Nanobody designs against a DUF234 domain-containing protein

Target, a DUF234 domain-containing protein from unclassified Methanosarcinales: MSNRFDRIGKWWHRDKEIDLVALNEKSREILFIECKWKDMSPGAAKRELGKLEEKSEHVLYDSNKKDFGLIAKSIDKKEDLRQAGYLVMDLSDFRSKIG

Starting nanobody: QVQLQESGGGLVQAGGSLRLSCAASGNIEGLLLGGWYRQAPGKEREFVAGILFQFTFYADSVKGRFTISRDNAKNTVYLQMNSLKPEDTAVYYCAAFDFGPEERYWGQGTQVTVSS

Computed backbone of the complex, before any changes:
Amino acid sequence: MSNRFDRIGKWWHRDKEIDLVALNEKSREILFIECKWKDMSPGAAKRELGKLEEKSEHVLYDSNKKDFGLIAKSIDKKEDLRQAGYLVMDLSDFRSKIG
Amino acid sequence: QVQLQESGGGLVQAGGSLRLSCAASGNIEGLLLGGWYRQAPGKEREFVAGILFQFTFYADSVKGRFTISRDNAKNTVYLQMNSLKPEDTAVYYCAAFDFGPEERYWGQGTQVTVSS
Repeated sequence: MSNRFDRIGKWWHRDKEIDLVALNEKSREILFIECKWKDMSPGAAKRELGKLEEKSEHVLYDSNKKDFGLIAKSIDKKEDLRQAGYLVMDLSDFRSKIG
Repeated sequence: QVQLQESGGGLVQAGGSLRLSCAASGNIEGLLLGGWYRQAPGKEREFVAGILFQFTFYADSVKGRFTISRDNAKNTVYLQMNSLKPEDTAVYYCAAFDFGPEERYWGQGTQVTVSS
């Protein structure tokens, strides 16, 4: 099966929330994603990803691989963030042609 | 295996309404359900509407006329289409999103035909 993850949901504990946590229970990969529905400068995007990384430390899960991502209305210089290892998506990614 | 099945298409006069449904089944628990795309004859497939958690977003050509919604208990995504125009004539496809190499799954499509 080609799906990267087999479970997706929101996580919260006390006053902390993570908008999306995706798990693959066989590979023990975990992906944390924050959603901010606004236009994001590179600096703002980096700050949100840093906050997400800090929040993820409260998630008790024995993982082999942790990845972090941001979904927003627009994200400037997305490719720089992707090369840094982040999963980033914005509205243009959903609007792209699929052939 | 993932299966997406669209329904609700048909023939309608301009100004009319249709409601499309996309029922998802199979190994879908890791997928984000909630995209509609369309393809008119001789044209490329284009984005129509999407829903991601609480956020909805639309192509400019349908904004104000179409509404996307999701029933998580039924694993079904809906597209309410009002004030239909002949230029809305197309095969409509629903999509589910994965964060892996095959980032989208498609249904088989449902035909919407809007007569003048």

The site combines hydrophobic strand residues of the target (Ile8, Leu20, Leu31, Ile33, Cys35, Ile71, Met89) with Trp37, the N-terminal loop, and the C-terminal stretch from Leu91 to Ile98. Numbering is sequential along each chain, not by an antibody scheme. All structures and binding effects here are computed, not measured. Each design is made from the baseline, the best sequence so far.

Design 1 combines G30T, F57I and R104E, and predicted binding deteriorates. Binder Arg104 hydrogen-bonds to the backbone of target Asp93 and rests on Ile98, whereas Glu104 finds no lasting partner. Ile57 keeps the same neighbours, and Thr30 adds hydrogen bonds to target Asn3 and Phe5. The loss at 104 may outweigh that gain, though the pose also moves.

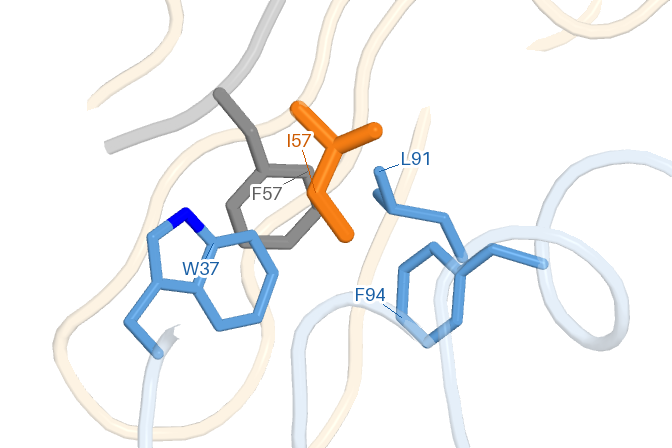
F57I beside target Trp37, Leu91 and Phe94, with the old side chain gray, the new one orange and target residues blue. Here and below, any dashes link polar atoms that lie close in one sampled model; the text follows the consensus of the predictions, so the two can differ.

Design 2, containing G30P and F99L, is predicted to bind more loosely. Binder Phe99 lies among target Phe5, Ile8, Leu20, Leu31 and Ile33, while Gly30 only grazes the target. The variant cannot be placed reliably, so an underfilled patch or a proline-strained CDR1 remains conjecture.

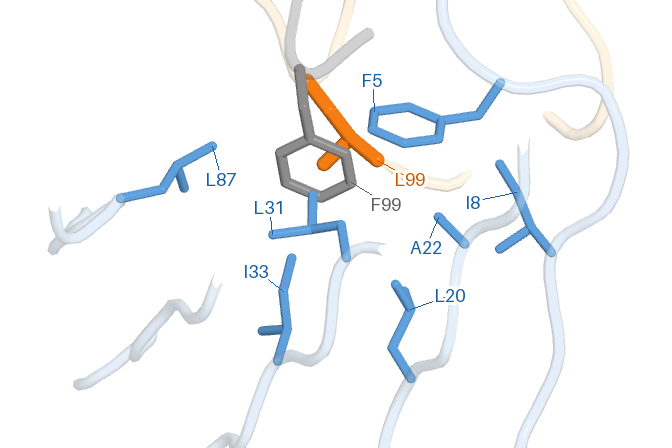
F99L among target Phe5, Ile8, Leu20, Leu31 and Ile33.

Design 3 carries G30T, F53Y and F57L, and its modelled binding resembles the baseline's. Binder Tyr53 covers target Leu20 and Cys35 as phenylalanine does. Leu57 keeps target Leu91 but leaves Trp37 and Phe94, and Thr30 makes no stable contact. New packing on target Met89 and Ile98 in the shifted pose may compensate. The baseline stays.

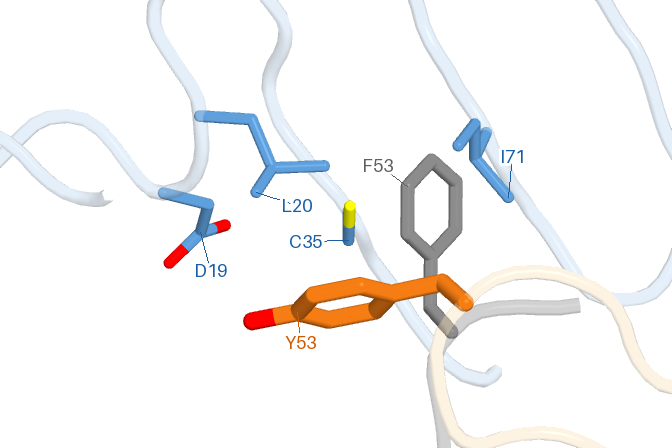
F53Y near target Leu20 and Cys35, with the old binder overlaid on the new pose.

In design 4, F53Y with G100A is predicted to be detrimental. Binder Gly100 has no persistent target contact to lose, and the variant's pose is uncertain. Since Tyr53 is tolerated in design 3, CDR3 may need glycine's backbone freedom, but G100A is not tested alone.

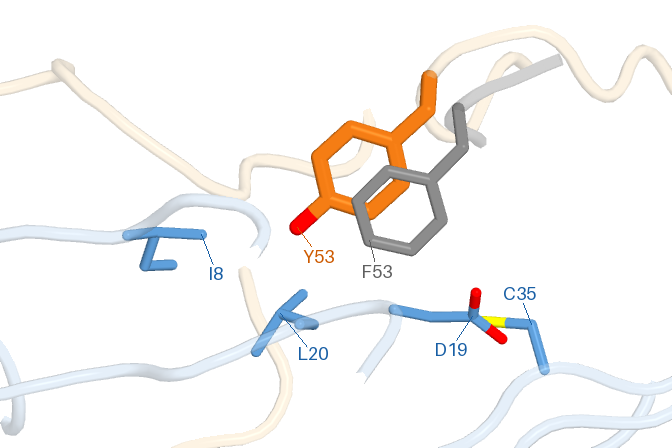
F53Y near target Leu20 and Cys35, with the variant overlaid on the earlier pose.

Design 5 introduces E29L and E102P, and computed binding improves. Binder Glu29 forms a backbone hydrogen bond with target Ile8; Leu29 instead lays a nonpolar side chain against Phe5 and Ile8. Pro102 meets target Arg82 and Asp93, where glutamate has no regular partner. The binder repositions, losing Glu44's packing on target Lys97 but bringing Tyr37 and Arg45 onto target Ile98. Added nonpolar burial plausibly helps, although the credit cannot be divided. Both replacements enter the baseline.

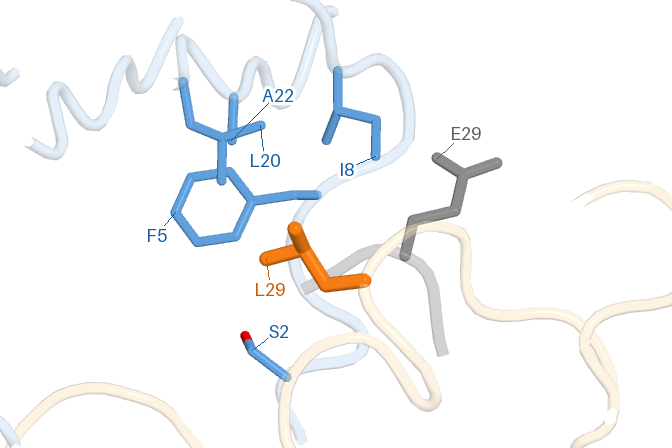
E29L near target Phe5, Ile8 and Leu20, with the old binder overlaid on the new pose.

Design 6, containing L33I, is expected to bind about as tightly. Binder residue 33 keeps target Met89 and adds Phe94, while binder Phe97 loses target Asp93. Swapping equally sized aliphatic side chains seems merely to redistribute contacts, and leucine stays.

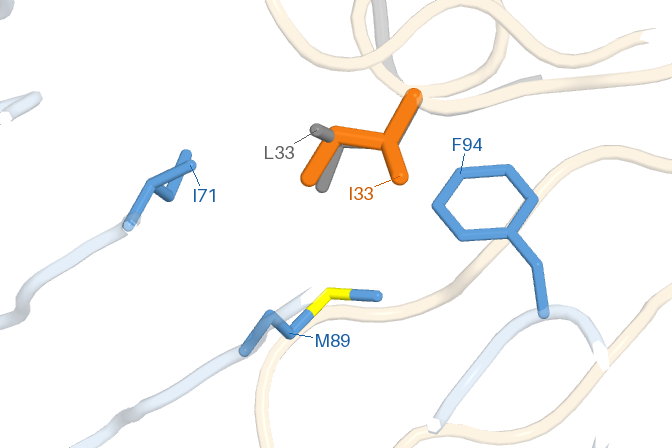
L33I beside target Ile71, Met89 and Phe94.

Design 7 is the G30V variant, whose predicted binding resembles the baseline's. Neither glycine nor valine engages the target steadily here, so the added hydrophobic surface probably has nothing to cover. It is not kept.

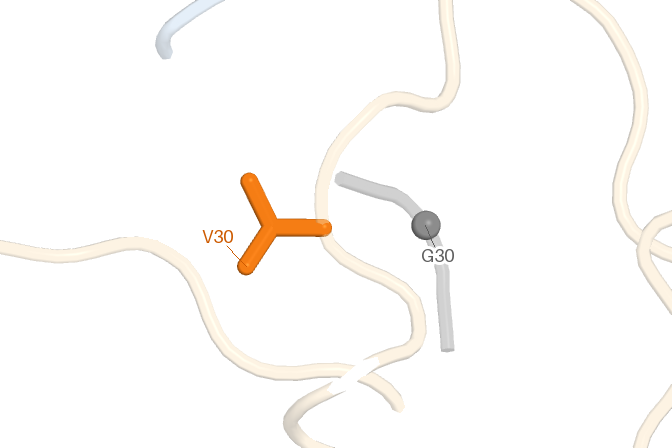
G30V, with the old binder overlaid on the new pose and no target residue near enough to draw.

In design 8, I28T with D98H is predicted to be strongly detrimental. Binder Ile28 sits against target Arg7 and Ile8, and Asp98 hydrogen-bonds to target Ser2. Both replacements could loosen the hold on the target's N-terminal segment, but there is no trustworthy pose to confirm this.

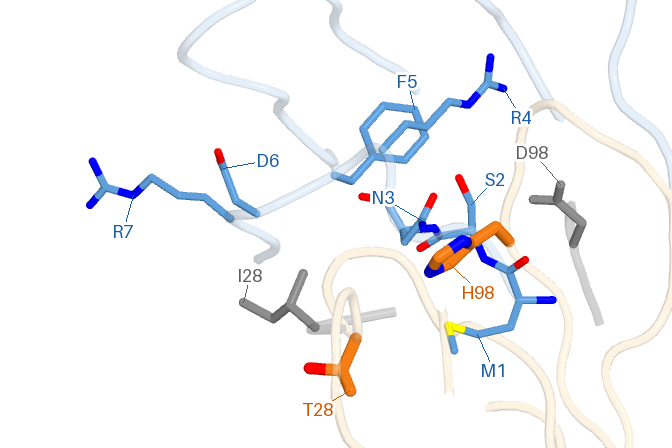
I28T and D98H along target Met1 to Arg7, with the variant overlaid on the earlier pose.

Design 9 pairs F97L with R104F, and modelled binding deteriorates. Binder Arg104 donates hydrogen bonds to the backbone of target Phe94, Ser96 and Lys97. Phe104 still touches target Ile98, but its ring has no donor, a likely cost. Leu97 retains target Met89 and Phe94 while giving up Asp93.

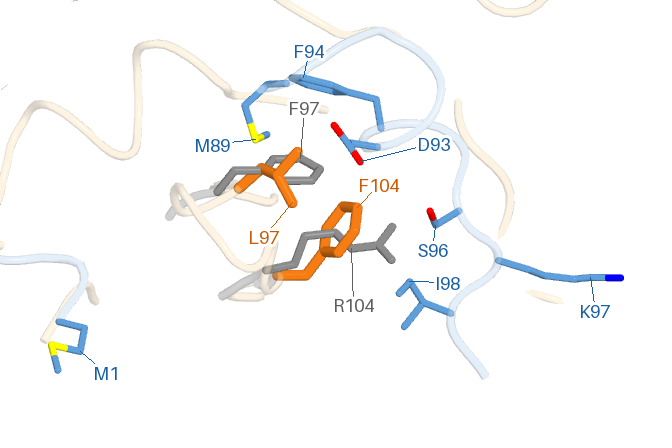
R104F and F97L near target Met89, Phe94, Ser96 and Ile98.

Design 10, containing F55L, F97Y and F99I, is predicted to bind far more loosely. Binder Phe99 spans target Leu31, Ile33, Gly69, Ile71, Leu87 and Met89, of which Ile99 reaches only Leu31 and Ile33. Leu55 keeps target Trp37, and Tyr97 keeps target Met89 and Phe94. The uncovered hydrophobic patch is the leading suspect, alongside lost framework packing on target Ile98.

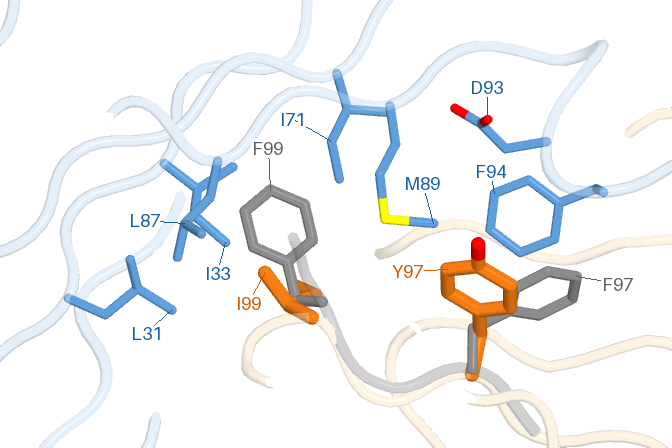
F99I and F97Y among target Leu31, Ile33, Ile71, Met89 and Phe94.

Design 11 carries F55L and P102G, and its computed binding trails the baseline's. Binder Leu55 still meets target Trp37, but Gly102 loses proline's contacts with target Arg82 and Asp93. Either a more flexible CDR3 or a smaller surface against the tryptophan could be responsible.

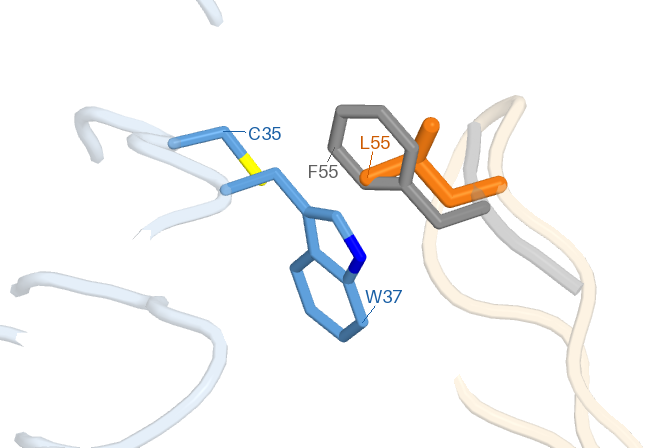
F55L beside target Cys35 and Trp37.

In design 12, I28L with R104E is predicted to be very damaging. Binder Leu28 loses isoleucine's hold on target Arg7 and Ile8. Glu104 touches target Lys97 but makes none of arginine's backbone hydrogen bonds, and the pose changes. As in design 1, a carboxylate seems poorly suited to a run of backbone carbonyls.

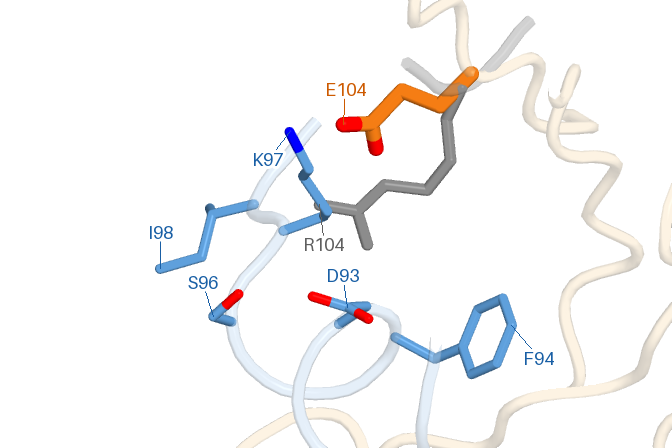
R104E near target Asp93, Phe94, Ser96, Lys97 and Ile98.

Design 13 combines G34A, G50A and F53I, and predicted binding deteriorates. Both binder glycines lie at the edge of target Phe94. Neither alanine settles against it, and binder Phe47 loses it too, suggesting that the methyl groups disturb local packing. Ile53 keeps target Leu20 and Cys35 and trades Asp19 for Ile71, though losing the ring may also matter.

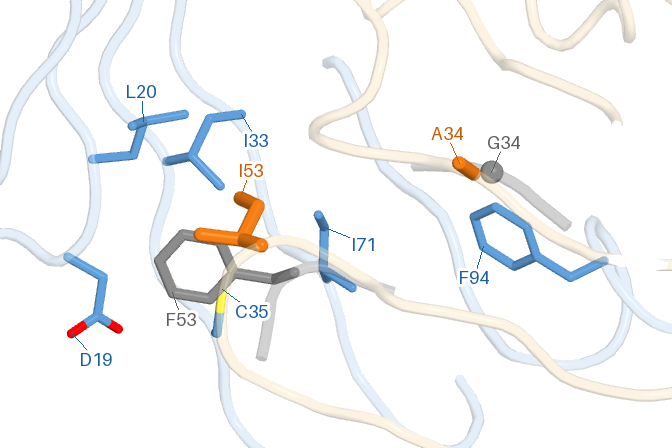
F53I and G34A near target Leu20, Cys35, Ile71 and Phe94.

Design 14, containing Q54G and P102G, is expected to bind much more loosely. Binder position 54 has no stable contact before or after, and Gly102 again leaves target Arg82 and Asp93. In the altered pose, binder Leu52 comes off target Trp37 and Asp90, and binder Phe53 off target Cys35. The glycines may loosen the loops that present the contacting side chains.

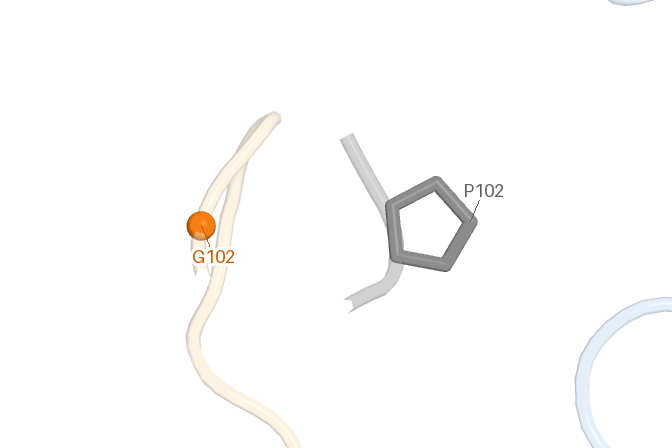
P102G, with the old binder overlaid on the new pose and no target residue near enough to draw.

Design 15 is the F97P variant, whose modelled binding trails the baseline's. Binder Phe97 covers target Met89, Asp93 and Phe94, while proline reaches only Phe94. Losing Met89 and constraining the backbone at the base of CDR3 are both plausible costs.

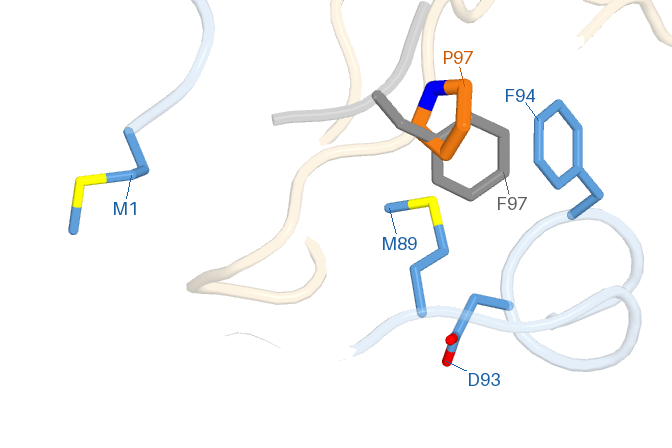
F97P beside target Met89, Asp93 and Phe94.

In design 16, L33F is predicted to be beneficial. Binder Phe33 keeps leucine's contact with target Met89 and extends to Ile71, which the isoleucine of design 6 does not reach. Binder Ile28 also gains target Phe5, and binder Leu52 gains Met89. The larger ring probably fills this hydrophobic surface more completely. L33F joins the baseline.

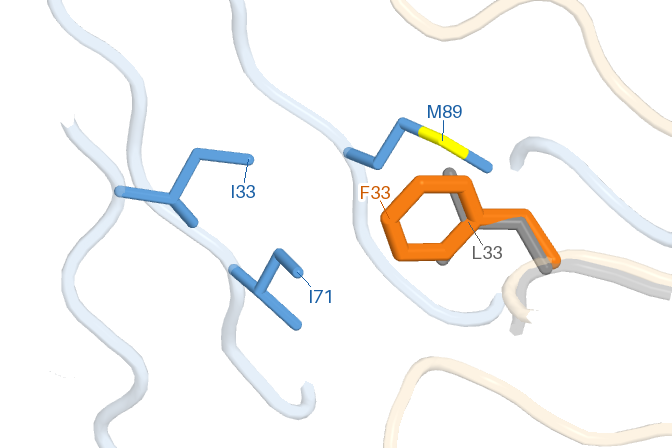
L33F beside target Ile33, Ile71 and Met89.

Design 17 pairs F33L with G34M, and computed binding deteriorates sharply. Returning to leucine gives up target Ile71, although it picks up Phe94. Binder Met34 finds no lasting contact where glycine skims target Phe94. The reversal likely explains part of the drop, and bulk at 34 may add to it, consistent with design 13.

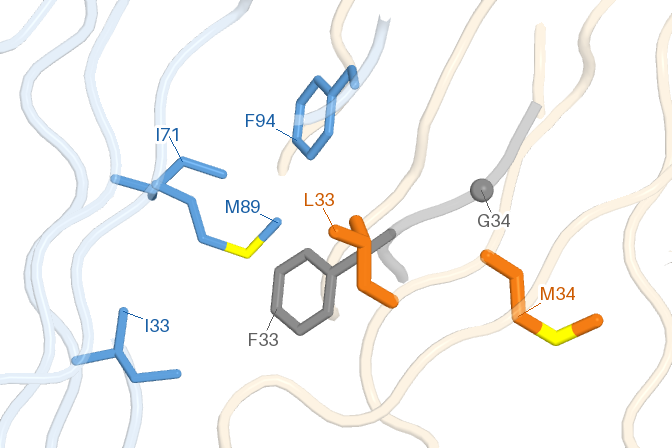
F33L and G34M near target Ile71, Met89 and Phe94.

Design 18, containing F97I, P102E and R104K, is predicted to bind more tightly. Binder Ile97 preserves packing on target Met89 and Phe94. Lys104 remains a positively charged donor, bonding to the backbone of target Asp93 and Ser96, and leans on Phe94 where arginine leans on Ile98. Pro102 by now only brushes target Arg82; Glu102 lies against target Lys97, though near the like charge of Glu79. Binder Tyr37 also gains packing on Phe94, so a closer fit there may explain the gain, but no replacement is isolated. All three are carried forward.

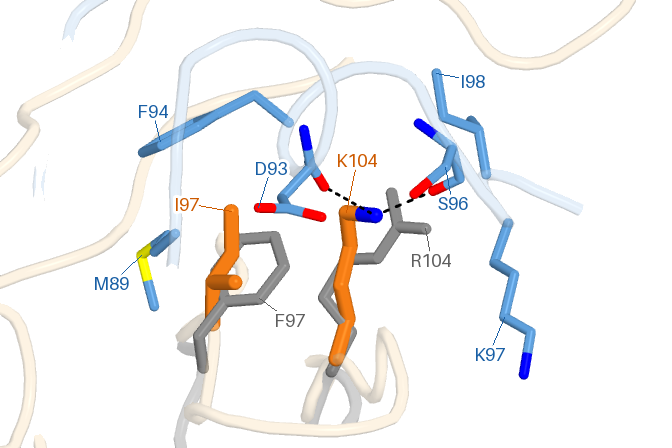
R104K and F97I near target Met89, Asp93, Phe94 and Ser96.

Design 19 carries F57D and K104S, and its predicted binding falls far behind the baseline's. Binder Asp57 keeps target Leu91 and forms a salt bridge with Arg95, but loses phenylalanine's contact with Phe94. Ser104, apparently too short, retains none of lysine's contacts. The new ion pair seems unable to repay the lost packing and hydrogen bonds.

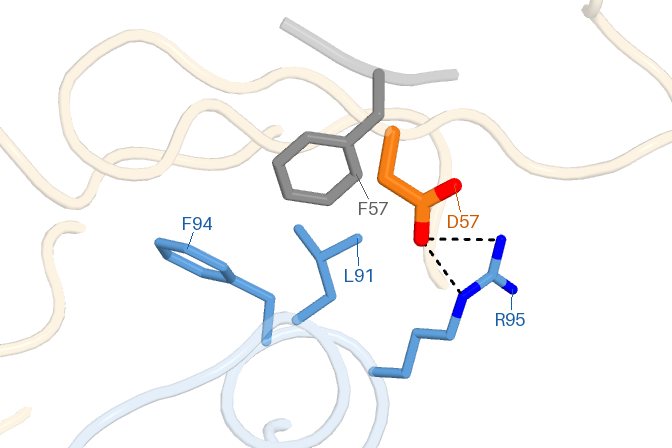
F57D beside target Leu91, Phe94 and Arg95.

The best overall is design 18: QVQLQESGGGLVQAGGSLRLSCAASGNILGLLFGGWYRQAPGKEREFVAGILFQFTFYADSVKGRFTISRDNAKNTVYLQMNSLKPEDTAVYYCAAIDFGPEEKYWGQGTQVTVSS

It differs from the start by E29L, L33F, F97I and R104K, with position 102 back at glutamate. Its interface is modelled with confidence, and its predicted binding is far better than the starting nanobody's.

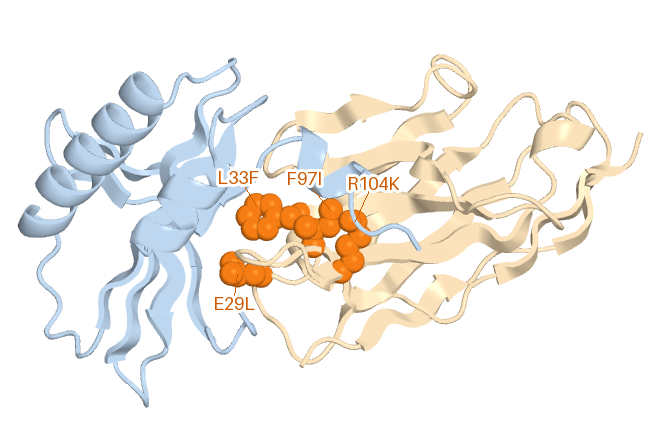
The final complex, with the target pale blue, the binder pale orange and side chains that differ from the start as orange spheres.

The predictions favor broad hydrophobic coverage of this target's strands. The clearest evidence is for binder Phe33 across target Ile71 and Met89. Mostly from combined replacements, they also favor Phe99 on the neighbouring patch, Ile28 and Leu29 against target Phe5, and a substantial nonpolar residue such as isoleucine at 97 over target Met89 and Phe94. In CDR2, Leu52 and the rings at 53, 55 and 57 cover target Leu20, Cys35, Trp37, Leu91 and Phe94. The target's C-terminal stretch is best served by a long, positively charged donor at binder position 104, supported by framework Tyr37, Arg45, Phe47 and Trp106.

The predictions disfavor proline at binder position 97. With less certainty about each individual replacement, they also disfavor acidic, short or aromatic residues at 104, smaller aliphatic ones at 55 or 99, aspartate at 57, added bulk at Gly34, Gly50 or Gly100, and new glycines at 54 or 102.